The target is cytochrome b5 from Clostridium, or possibly one domain of it: MPTEFTINELQKYNGRNGMAALVAINGTVYDVADVKAWQNGVHFGVMAGKDVTKAFLNCHSENKDKILSNLRVVGTLID

The starting binder is a nanobody, numbered sequentially along its chain: DVQLVESGGGLVQPGGSLRLSCAASESISNINNLAWYRQGPGEQRELVAVIANNGNTLYADSVKGRFTISRDNAKNMVYLLMSNLRPEDTAVYYCNRGRRGPWGQGTQVTVSS

This is the structural model for those sequences.
Amino acid sequence: MPTEFTINELQKYNGRNGMAALVAINGTVYDVADVKAWQNGVHFGVMAGKDVTKAFLNCHSENKDKILSNLRVVGTLID
Amino acid sequence: DVQLVESGGGLVQPGGSLRLSCAASESISNINNLAWYRQGPGEQRELVAVIANNGNTLYADSVKGRFTISRDNAKNMVYLLMSNLRPEDTAVYYCNRGRRGPWGQGTQVTVSS
Repeated sequence: MPTEFTINELQKYNGRNGMAALVAINGTVYDVADVKAWQNGVHFGVMAGKDVTKAFLNCHSENKDKILSNLRVVGTLID
Repeated sequence: DVQLVESGGGLVQPGGSLRLSCAASESISNINNLAWYRQGPGEQRELVAVIANNGNTLYADSVKGRFTISRDNAKNMVYLLMSNLRPEDTAVYYCNRGRRGPWGQGTQVTVSS
């Protein structure tokens, strides 16, 4: 698994067919496979493999830094 | 464009330590990912470490446990503390924001007896 992802490469990591479940938020790529309490109302199975910045910021405006601090960073978006 | 200027490189012996600095021309408070890259002789530039605004970090496997990235948003600085240096760490080190924008001149680190 790379540590730098284009948006197209990220799409492969959708949590299906044995692939890791990854999301991008503000250009940082996080592993969300084991996060049961992922940001109250965001469902990783639906949003894995995507840049979810807008949805995350709209949904969790009060607790963003705390939620992000609990996520495992696996890489960054490029391009 | 924010300009990022690297410094603190030099000649060190194997097992030694060195701290690199990256000074930004503008505020980095709104830049989420700041990173160190390196390019050894005849090699492509590779990612070394990343630090996000929330303090989350990522390290290349080759430097885990030896290098520490940090940032000081108030001073517009990014740092790379390198410990237990090895000859294979010899490279020009660059600071960048996820391969976006211009690359600086870099700072040479040479690890040799």

Every structure and effect on binding described here is a computed prediction, plausible perhaps, but never measured.

How does serine in place of Asn54, with asparagine in place of Arg99, rate as a change to the binder? Most likely harmful, the prediction says. The substitutions shorten a polar side chain in the CDR2 loop and remove a positive charge from CDR3. Neither this mutant nor the starting design can be placed reliably on the target, so contacts offer no explanation. The starting design remains the template, the best design so far and the base for new mutants.

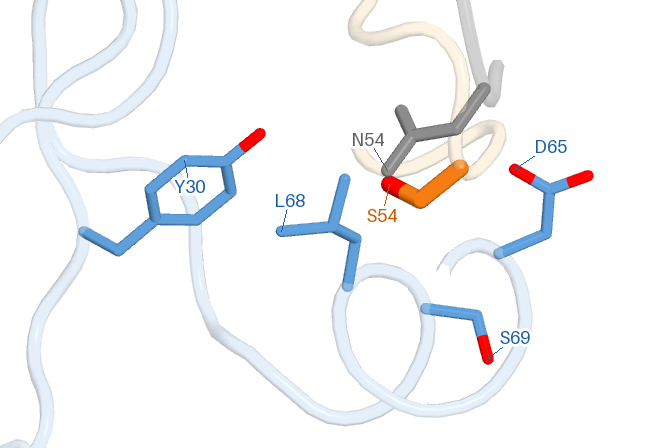
Serine in place of Asn54 near target Tyr30, Asp65, Leu68 and Ser69, with the old side chain gray, the new one orange and target residues blue. Here and below, any dashes link polar atoms that lie close in one sampled model; the text follows the consensus of the predictions, so the two can differ.

With histidine in place of Asn32 and serine in place of Asn54, is binding tightened or loosened? Loosened, by the look of the prediction. CDR1 gains a polar ring and CDR2 trades an amide for a hydroxyl, but no dependable binding position emerges.

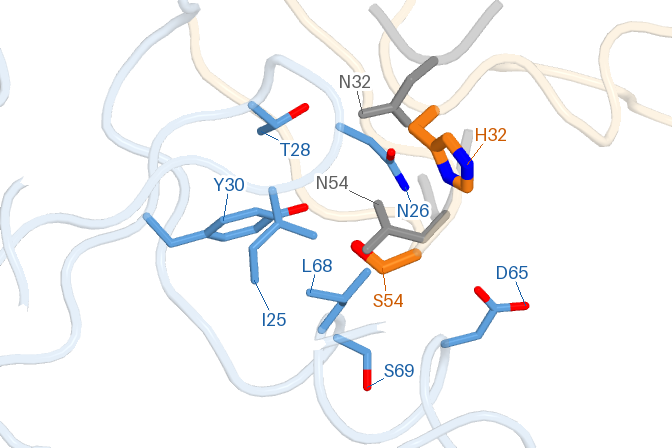
Histidine in place of Asn32 and serine in place of Asn54, near target Asn26, Tyr30 and Leu68.

Do tyrosine in place of Asn32, valine in place of Ala52, isoleucine in place of Leu58 and serine in place of Gly98 improve binding? No, it is predicted to get worse. These substitutions span all three loops and mostly add bulk. With the complex still uncertain, none can be singled out.

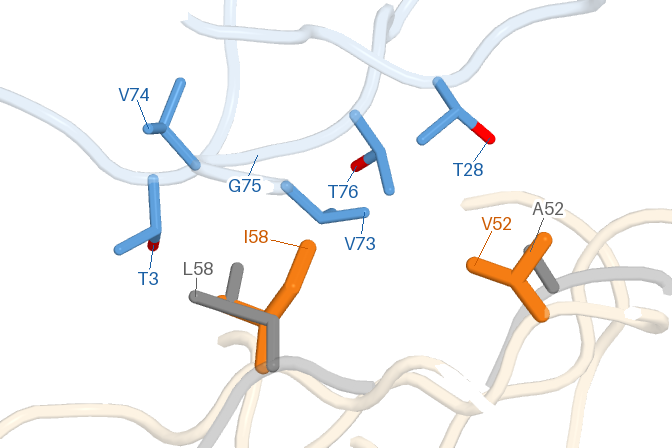
Isoleucine in place of Leu58 and valine in place of Ala52, near target Thr28 and Val73 through Thr76.

Which is predicted to bind more tightly, the template or a mutant with proline in place of Asn32, serine in place of Asn54 and methionine in place of both Leu58 and Gly98? The template is expected to. Proline restricts the backbone and methionine is flexible and greasy, but there is no trustworthy interface on which to judge either.

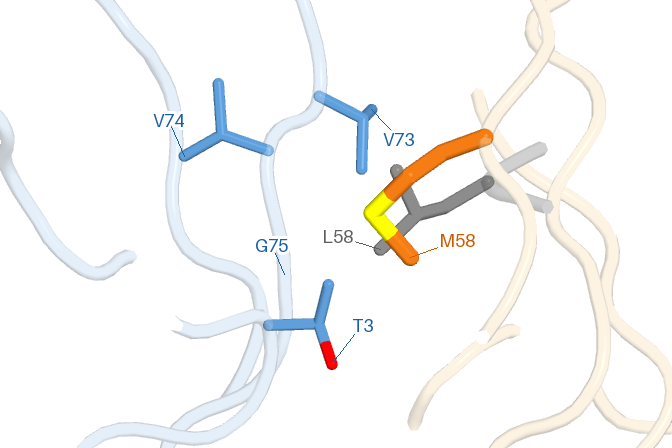
Methionine in place of Leu58, near target Thr3, Val73, Val74 and Gly75.

Will threonine in place of Asn32, arginine in place of Asn33, valine in place of Thr57 and histidine in place of Arg99 let the binder engage more strongly? No, less strongly, as modelled. A positive charge effectively moves from CDR3 to CDR1, and the binder still finds no clear seat.

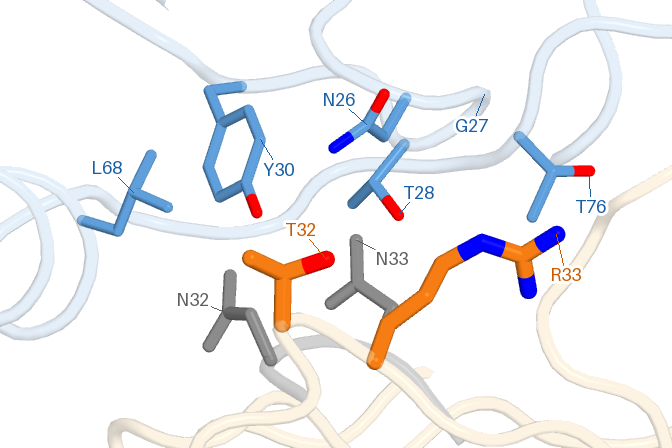
Arginine in place of Asn33 and threonine in place of Asn32, near target Asn26, Gly27 and Thr28, with the template overlaid on the mutant's pose.

Does leucine in place of Gly98 make the binder stickier? No, it is predicted to be less sticky. A hydrophobic side chain at this CDR3 position is not enough by itself to settle the binder on the target, and the starting design stays the template.

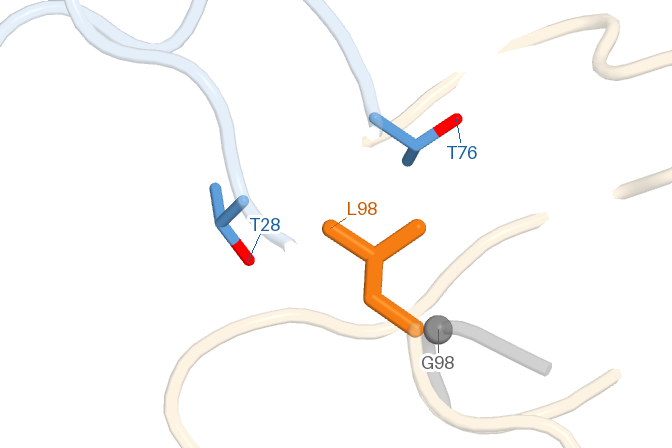
Leucine in place of Gly98, near target Thr28 and Thr76, with the template overlaid on the mutant's pose.

How do phenylalanine in place of Asn32, valine in place of Ala52, serine in place of Asn56 and leucine in place of Gly98 rate together? Most likely beneficial, according to the prediction. The binder now has a credible position. Its Phe32 rests against target Asn26, and its Leu98 lies over target Gly27 and Thr76. In CDR2, Val52 grazes target Thr28, Tyr30 and Val73, while Ser56 just reaches that same valine.

The added nonpolar surface may let the loops seat together. Leu98 alone was unfavorable, so the gain seems to need at least one of the other substitutions. All four enter the template.

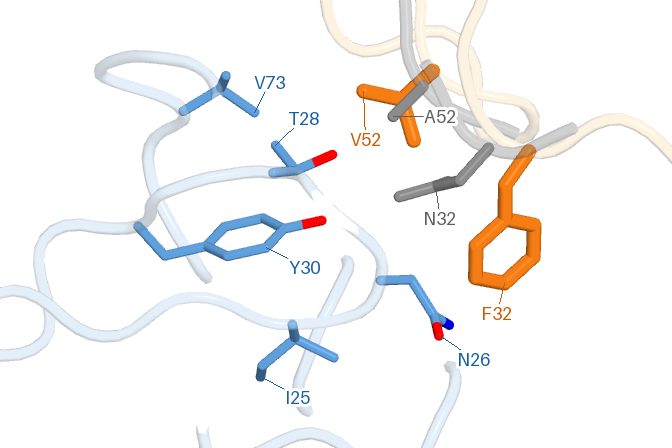
Phenylalanine in place of Asn32 and valine in place of Ala52, near target Ile25, Asn26, Thr28, Tyr30 and Val73.

With serine in place of Thr57 and tryptophan in place of Leu58, does binding tighten or loosen? It loosens sharply in the prediction. In the template's CDR2, Thr57 only brushes target Val73, whereas Leu58 sits against a target strand at Val73, Val74 and Gly75. The mutant has no reliable placement. Tryptophan may be too bulky for that patch, although its effect is not isolated.

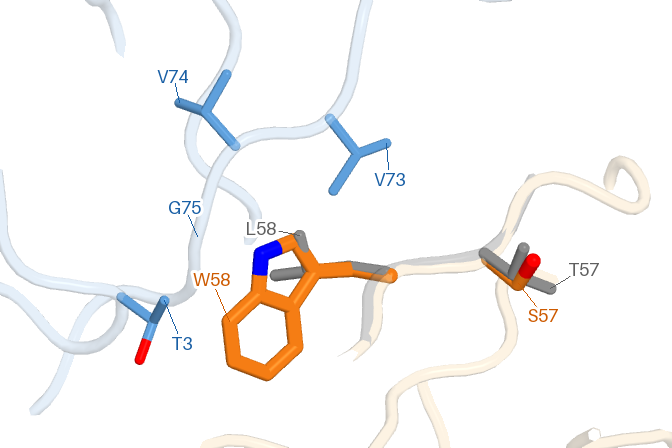
Tryptophan in place of Leu58 and serine in place of Thr57, overlaid on the template's pose near target Val73, Val74 and Gly75.

Does histidine in place of Asn33 help the nanobody bind? No, predicted binding is far worse. Asn33, in CDR1, hydrogen bonds to the backbone of target Asn26 and to target Thr28, and with histidine the complex becomes uncertain. Histidine can form hydrogen bonds too, but its larger, rigid ring probably fits this spot poorly.

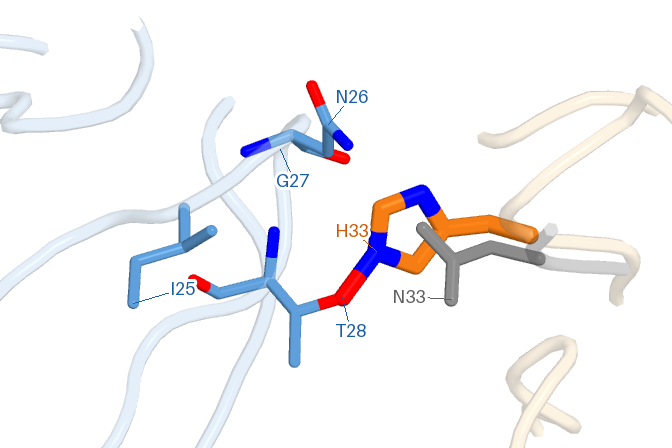
Histidine in place of Asn33, near target Ile25, Asn26, Gly27 and Thr28.

Which is expected to hold the target more tightly, the template or the mutant with lysine in place of Arg100? The mutant, as computed. Arg100 in CDR3 hydrogen bonds to the backbone of target Leu77, while lysine keeps the positive charge but makes no lasting contact. The contacts do not explain this gain. Lys100 is carried forward.

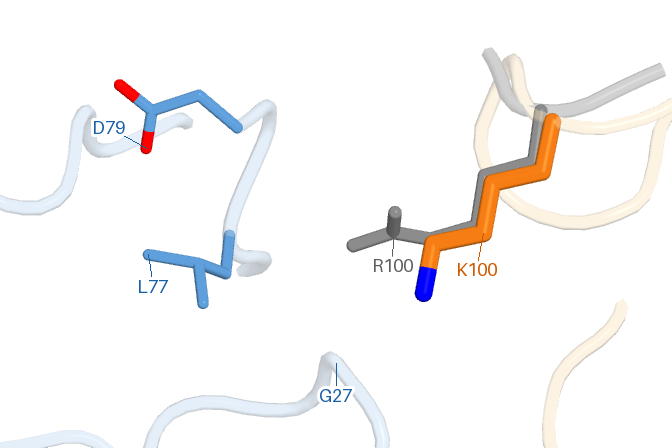
Lysine in place of Arg100, near target Gly27, Leu77 and Asp79.

Will asparagine in place of Phe32, leucine in place of Val52, asparagine in place of Ser56 and glycine in place of Leu98 strengthen the binder's hold? No, the hold is predicted to be much weaker. In the template, Phe32 leans on target Asn26 and Leu68, Leu98 covers target Gly27 and Thr76, and Val52 and Ser56 make only glancing contact. Three of the substitutions restore starting residues, and the defined interface disappears, plausibly for want of that nonpolar packing.

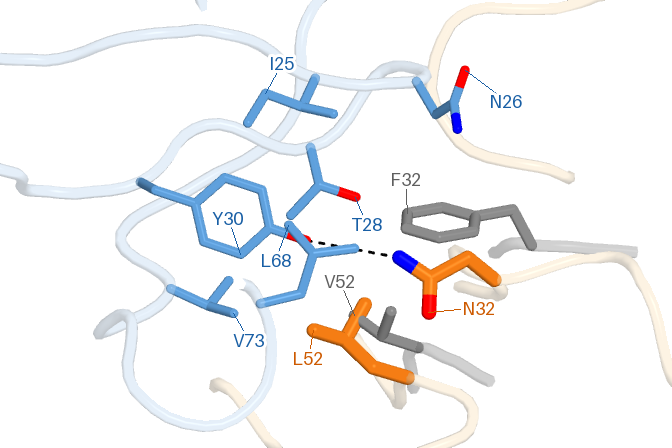
Leucine in place of Val52 and asparagine in place of Phe32, near target Asn26, Tyr30, Leu68 and Val73.

Does methionine in place of Leu58 make the nanobody stickier? No, far less sticky in the model. Leucine fits against target Val73, Val74 and Gly75, whereas the methionine mutant cannot be positioned with confidence. The two are similar in size and both hydrophobic, which suggests that leucine's branched shape matters.

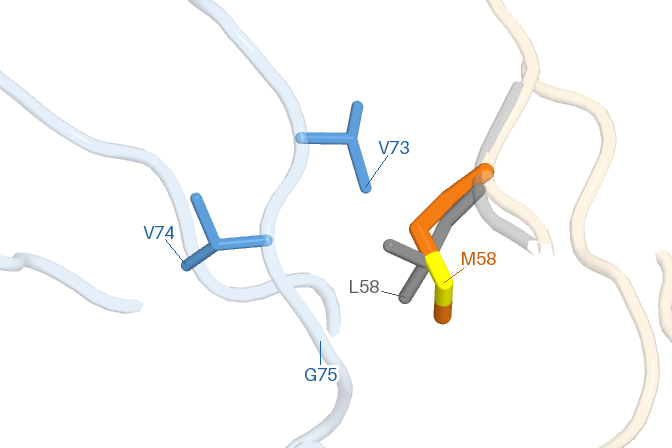
Methionine in place of Leu58, near target Val73, Val74 and Gly75.

How does a mutant rate with tryptophan in place of Val50, threonine in place of Asn54 and phenylalanine in place of both Val52 and Leu58? Very harmful, most likely, going by the prediction. The template's Val50 and Leu58 press against the target strand from Val73 to Thr76. Its Val52 skims target Thr28, Tyr30 and Val73, and its Asn54 lightly meets target Asp65, Leu68 and Ser69. The mutant has no convincing placement, perhaps because three new aromatic side chains overcrowd CDR2.

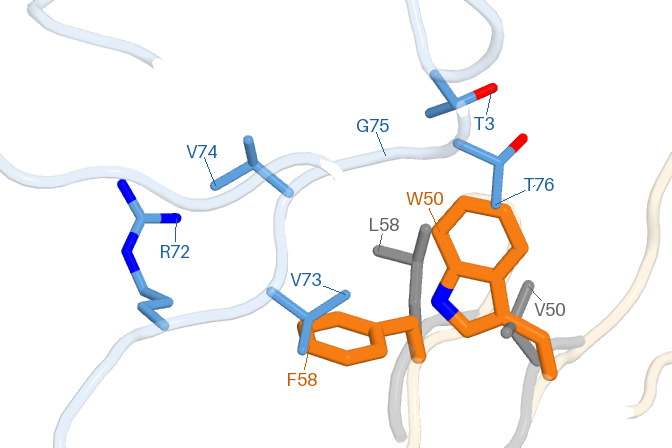
Phenylalanine in place of Leu58 and tryptophan in place of Val50, overlaid on the template's pose near target Thr3 and Arg72 through Thr76.

With lysine in place of Arg99, is binding tighter or looser? Looser, by the look of the model. Both side chains form a salt bridge from CDR3 to target Glu4, so the contacts alone do not account for the difference. Arginine's broad, flat charged group may pair better with the carboxylate.

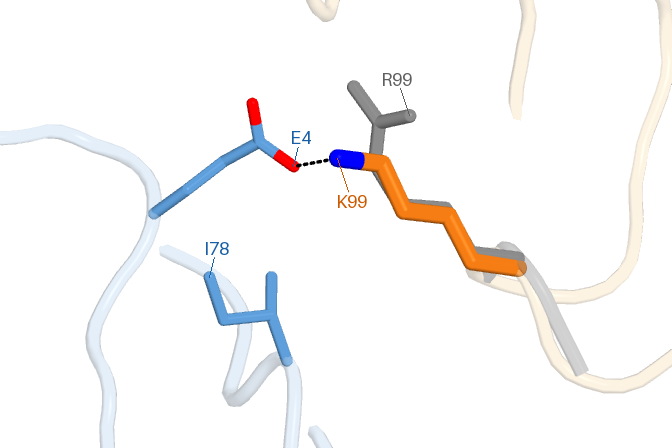
Lysine in place of Arg99, near target Glu4 and Ile78.

Does leucine in place of Phe32 make for better binding? No, computed binding falls steeply. The phenylalanine ring lies against target Asn26 and Leu68, and with leucine the binder loses its settled position. Being hydrophobic is apparently not enough here, and the ring's reach or flat face may be what counts.

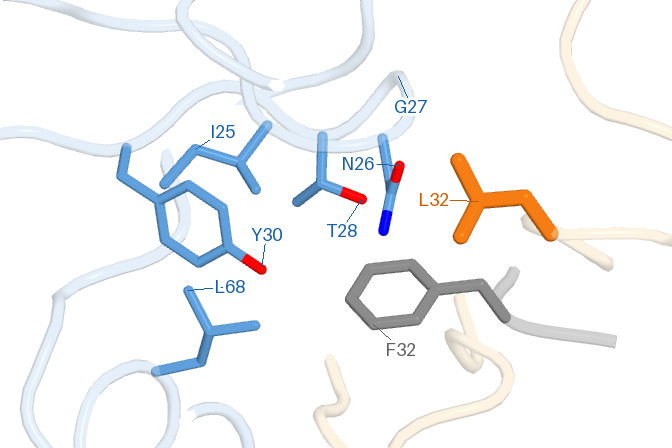
Leucine in place of Phe32, near target Ile25, Asn26, Tyr30 and Leu68.

Between the template and a mutant with serine in place of Asn33 and glutamate in place of Asn54, which is expected to bind more tightly? The mutant, by a wide predicted margin. Ser33 keeps the hydrogen bond to target Thr28 but gives up the one to the backbone of target Asn26. Glu54 nestles against the target helix at Asp65, Leu68 and Ser69, which asparagine hardly reached, and binder Phe32 gains contact with target Ile25.

A smaller residue at 33 may let CDR1 settle closer, while a longer one at 54 spans the gap to the helix. Attraction to target Asp65 is an unlikely reason, since it and glutamate are both acidic. Neither substitution can be credited alone, and both join the template.

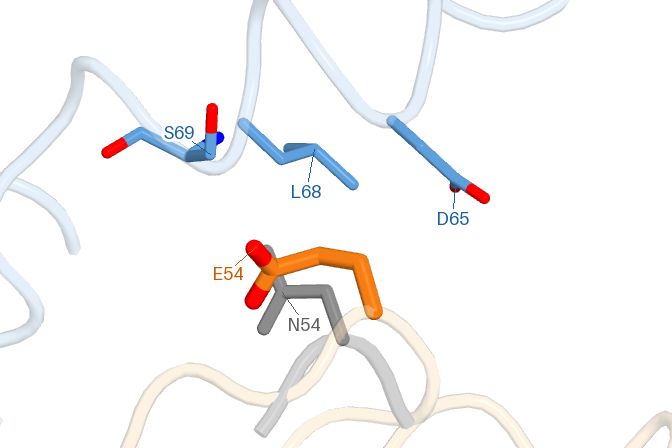
Glutamate in place of Asn54, near target Asp65, Leu68 and Ser69.

Will phenylalanine in place of Glu54 let the binder engage more strongly? No, it is expected to engage far less strongly. The ring still meets target Asp65 but loses glutamate's close contact with target Leu68 and Ser69. A flexible, polar side chain seems better able to follow this partly polar helix surface.

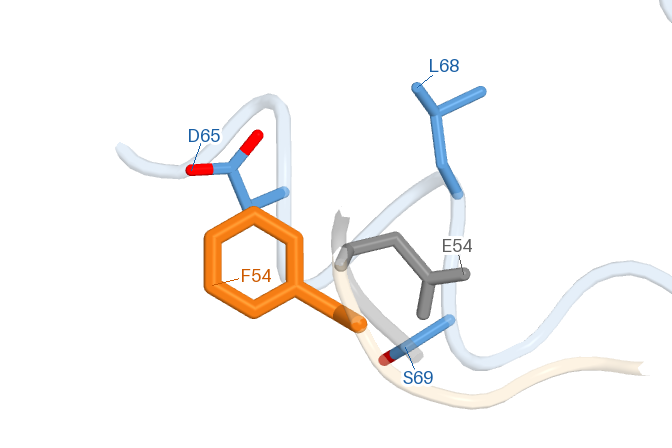
Phenylalanine in place of Glu54, near target Asp65, Leu68 and Ser69.

Is the binder stickier with serine in place of Leu58? No, it is predicted to be much less sticky. Small, polar serine probably cannot cover target Val73, Val74 and Gly75 as leucine does, and no dependable complex remains. Together with the methionine mutant, this suggests a need for both nonpolar bulk and a particular shape.

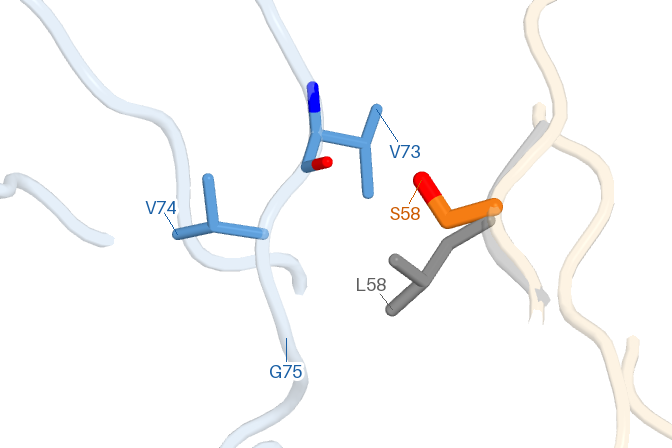
Serine in place of Leu58, overlaid on the template's pose near target Val73, Val74 and Gly75.

How does valine in place of Ser33 rate as a modification? Most likely harmful, on this prediction. Serine hydrogen bonds to target Thr28, whereas valine has no hydroxyl and only brushes target Asn26 and Thr28. Losing that bond is the probable cost, and Ser33 stays.

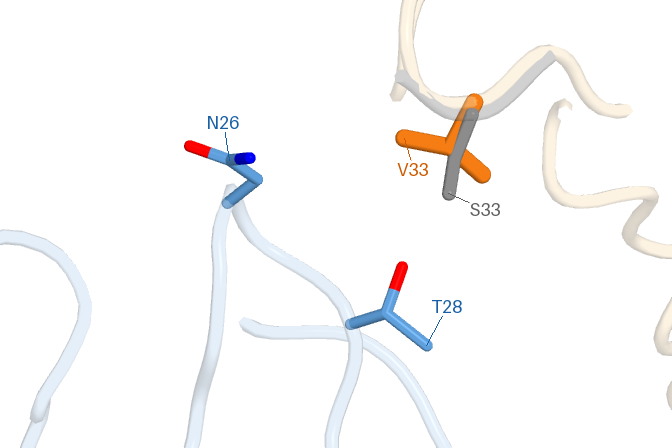
Valine in place of Ser33, near target Asn26 and Thr28.

The best design overall carries Phe32, Ser33, Val52, Glu54, Ser56, Leu98 and Lys100 as its substitutions. It has a confidently modelled interface and is predicted to bind far better than the starting nanobody.

Its sequence is: DVQLVESGGGLVQPGGSLRLSCAASESISNIFSLAWYRQGPGEQRELVAVIVNEGSTLYADSVKGRFTISRDNAKNMVYLLMSNLRPEDTAVYYCNRLRKGPWGQGTQVTVSS

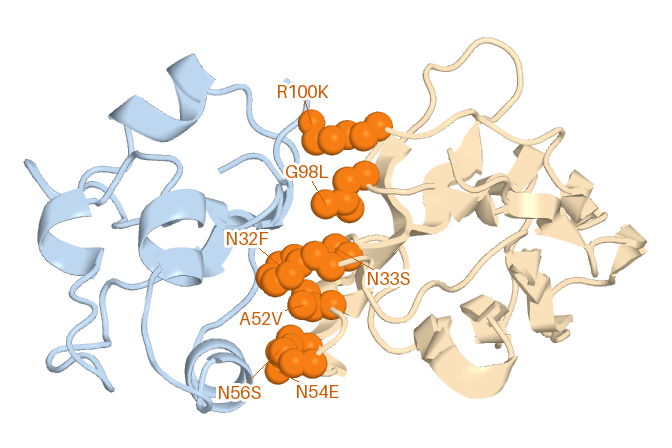
The whole final complex, with the target pale blue, the binder pale orange and side chains that differ from the start as orange spheres.

For this target, the predictions favor a binder with closely fitted nonpolar side chains. That means an aromatic ring at binder position 32 against target Ile25, Asn26 and Leu68, and leucine at 58 against target Val73, Val74 and Gly75. Binder Leu98 covers target Gly27 and Thr76, though it brings no gain when introduced alone. Binder Val50 also meets target Thr76, and the framework's Leu47 rests against target Glu4.

Among the binder's polar positions, the predictions favor a small hydrogen-bonding residue at 33 for target Thr28, glutamate at 54 along the target helix, and arginine at 99 for the salt bridge to target Glu4. Lysine is preferred to arginine at 100, for no evident structural reason.

The predictions argue against histidine or valine at 33 and against loading CDR2 with aromatic rings. They also warn against swaps that look conservative: leucine at 32 and methionine at 58 are each expected to weaken binding greatly, and lysine at 99 to weaken it too.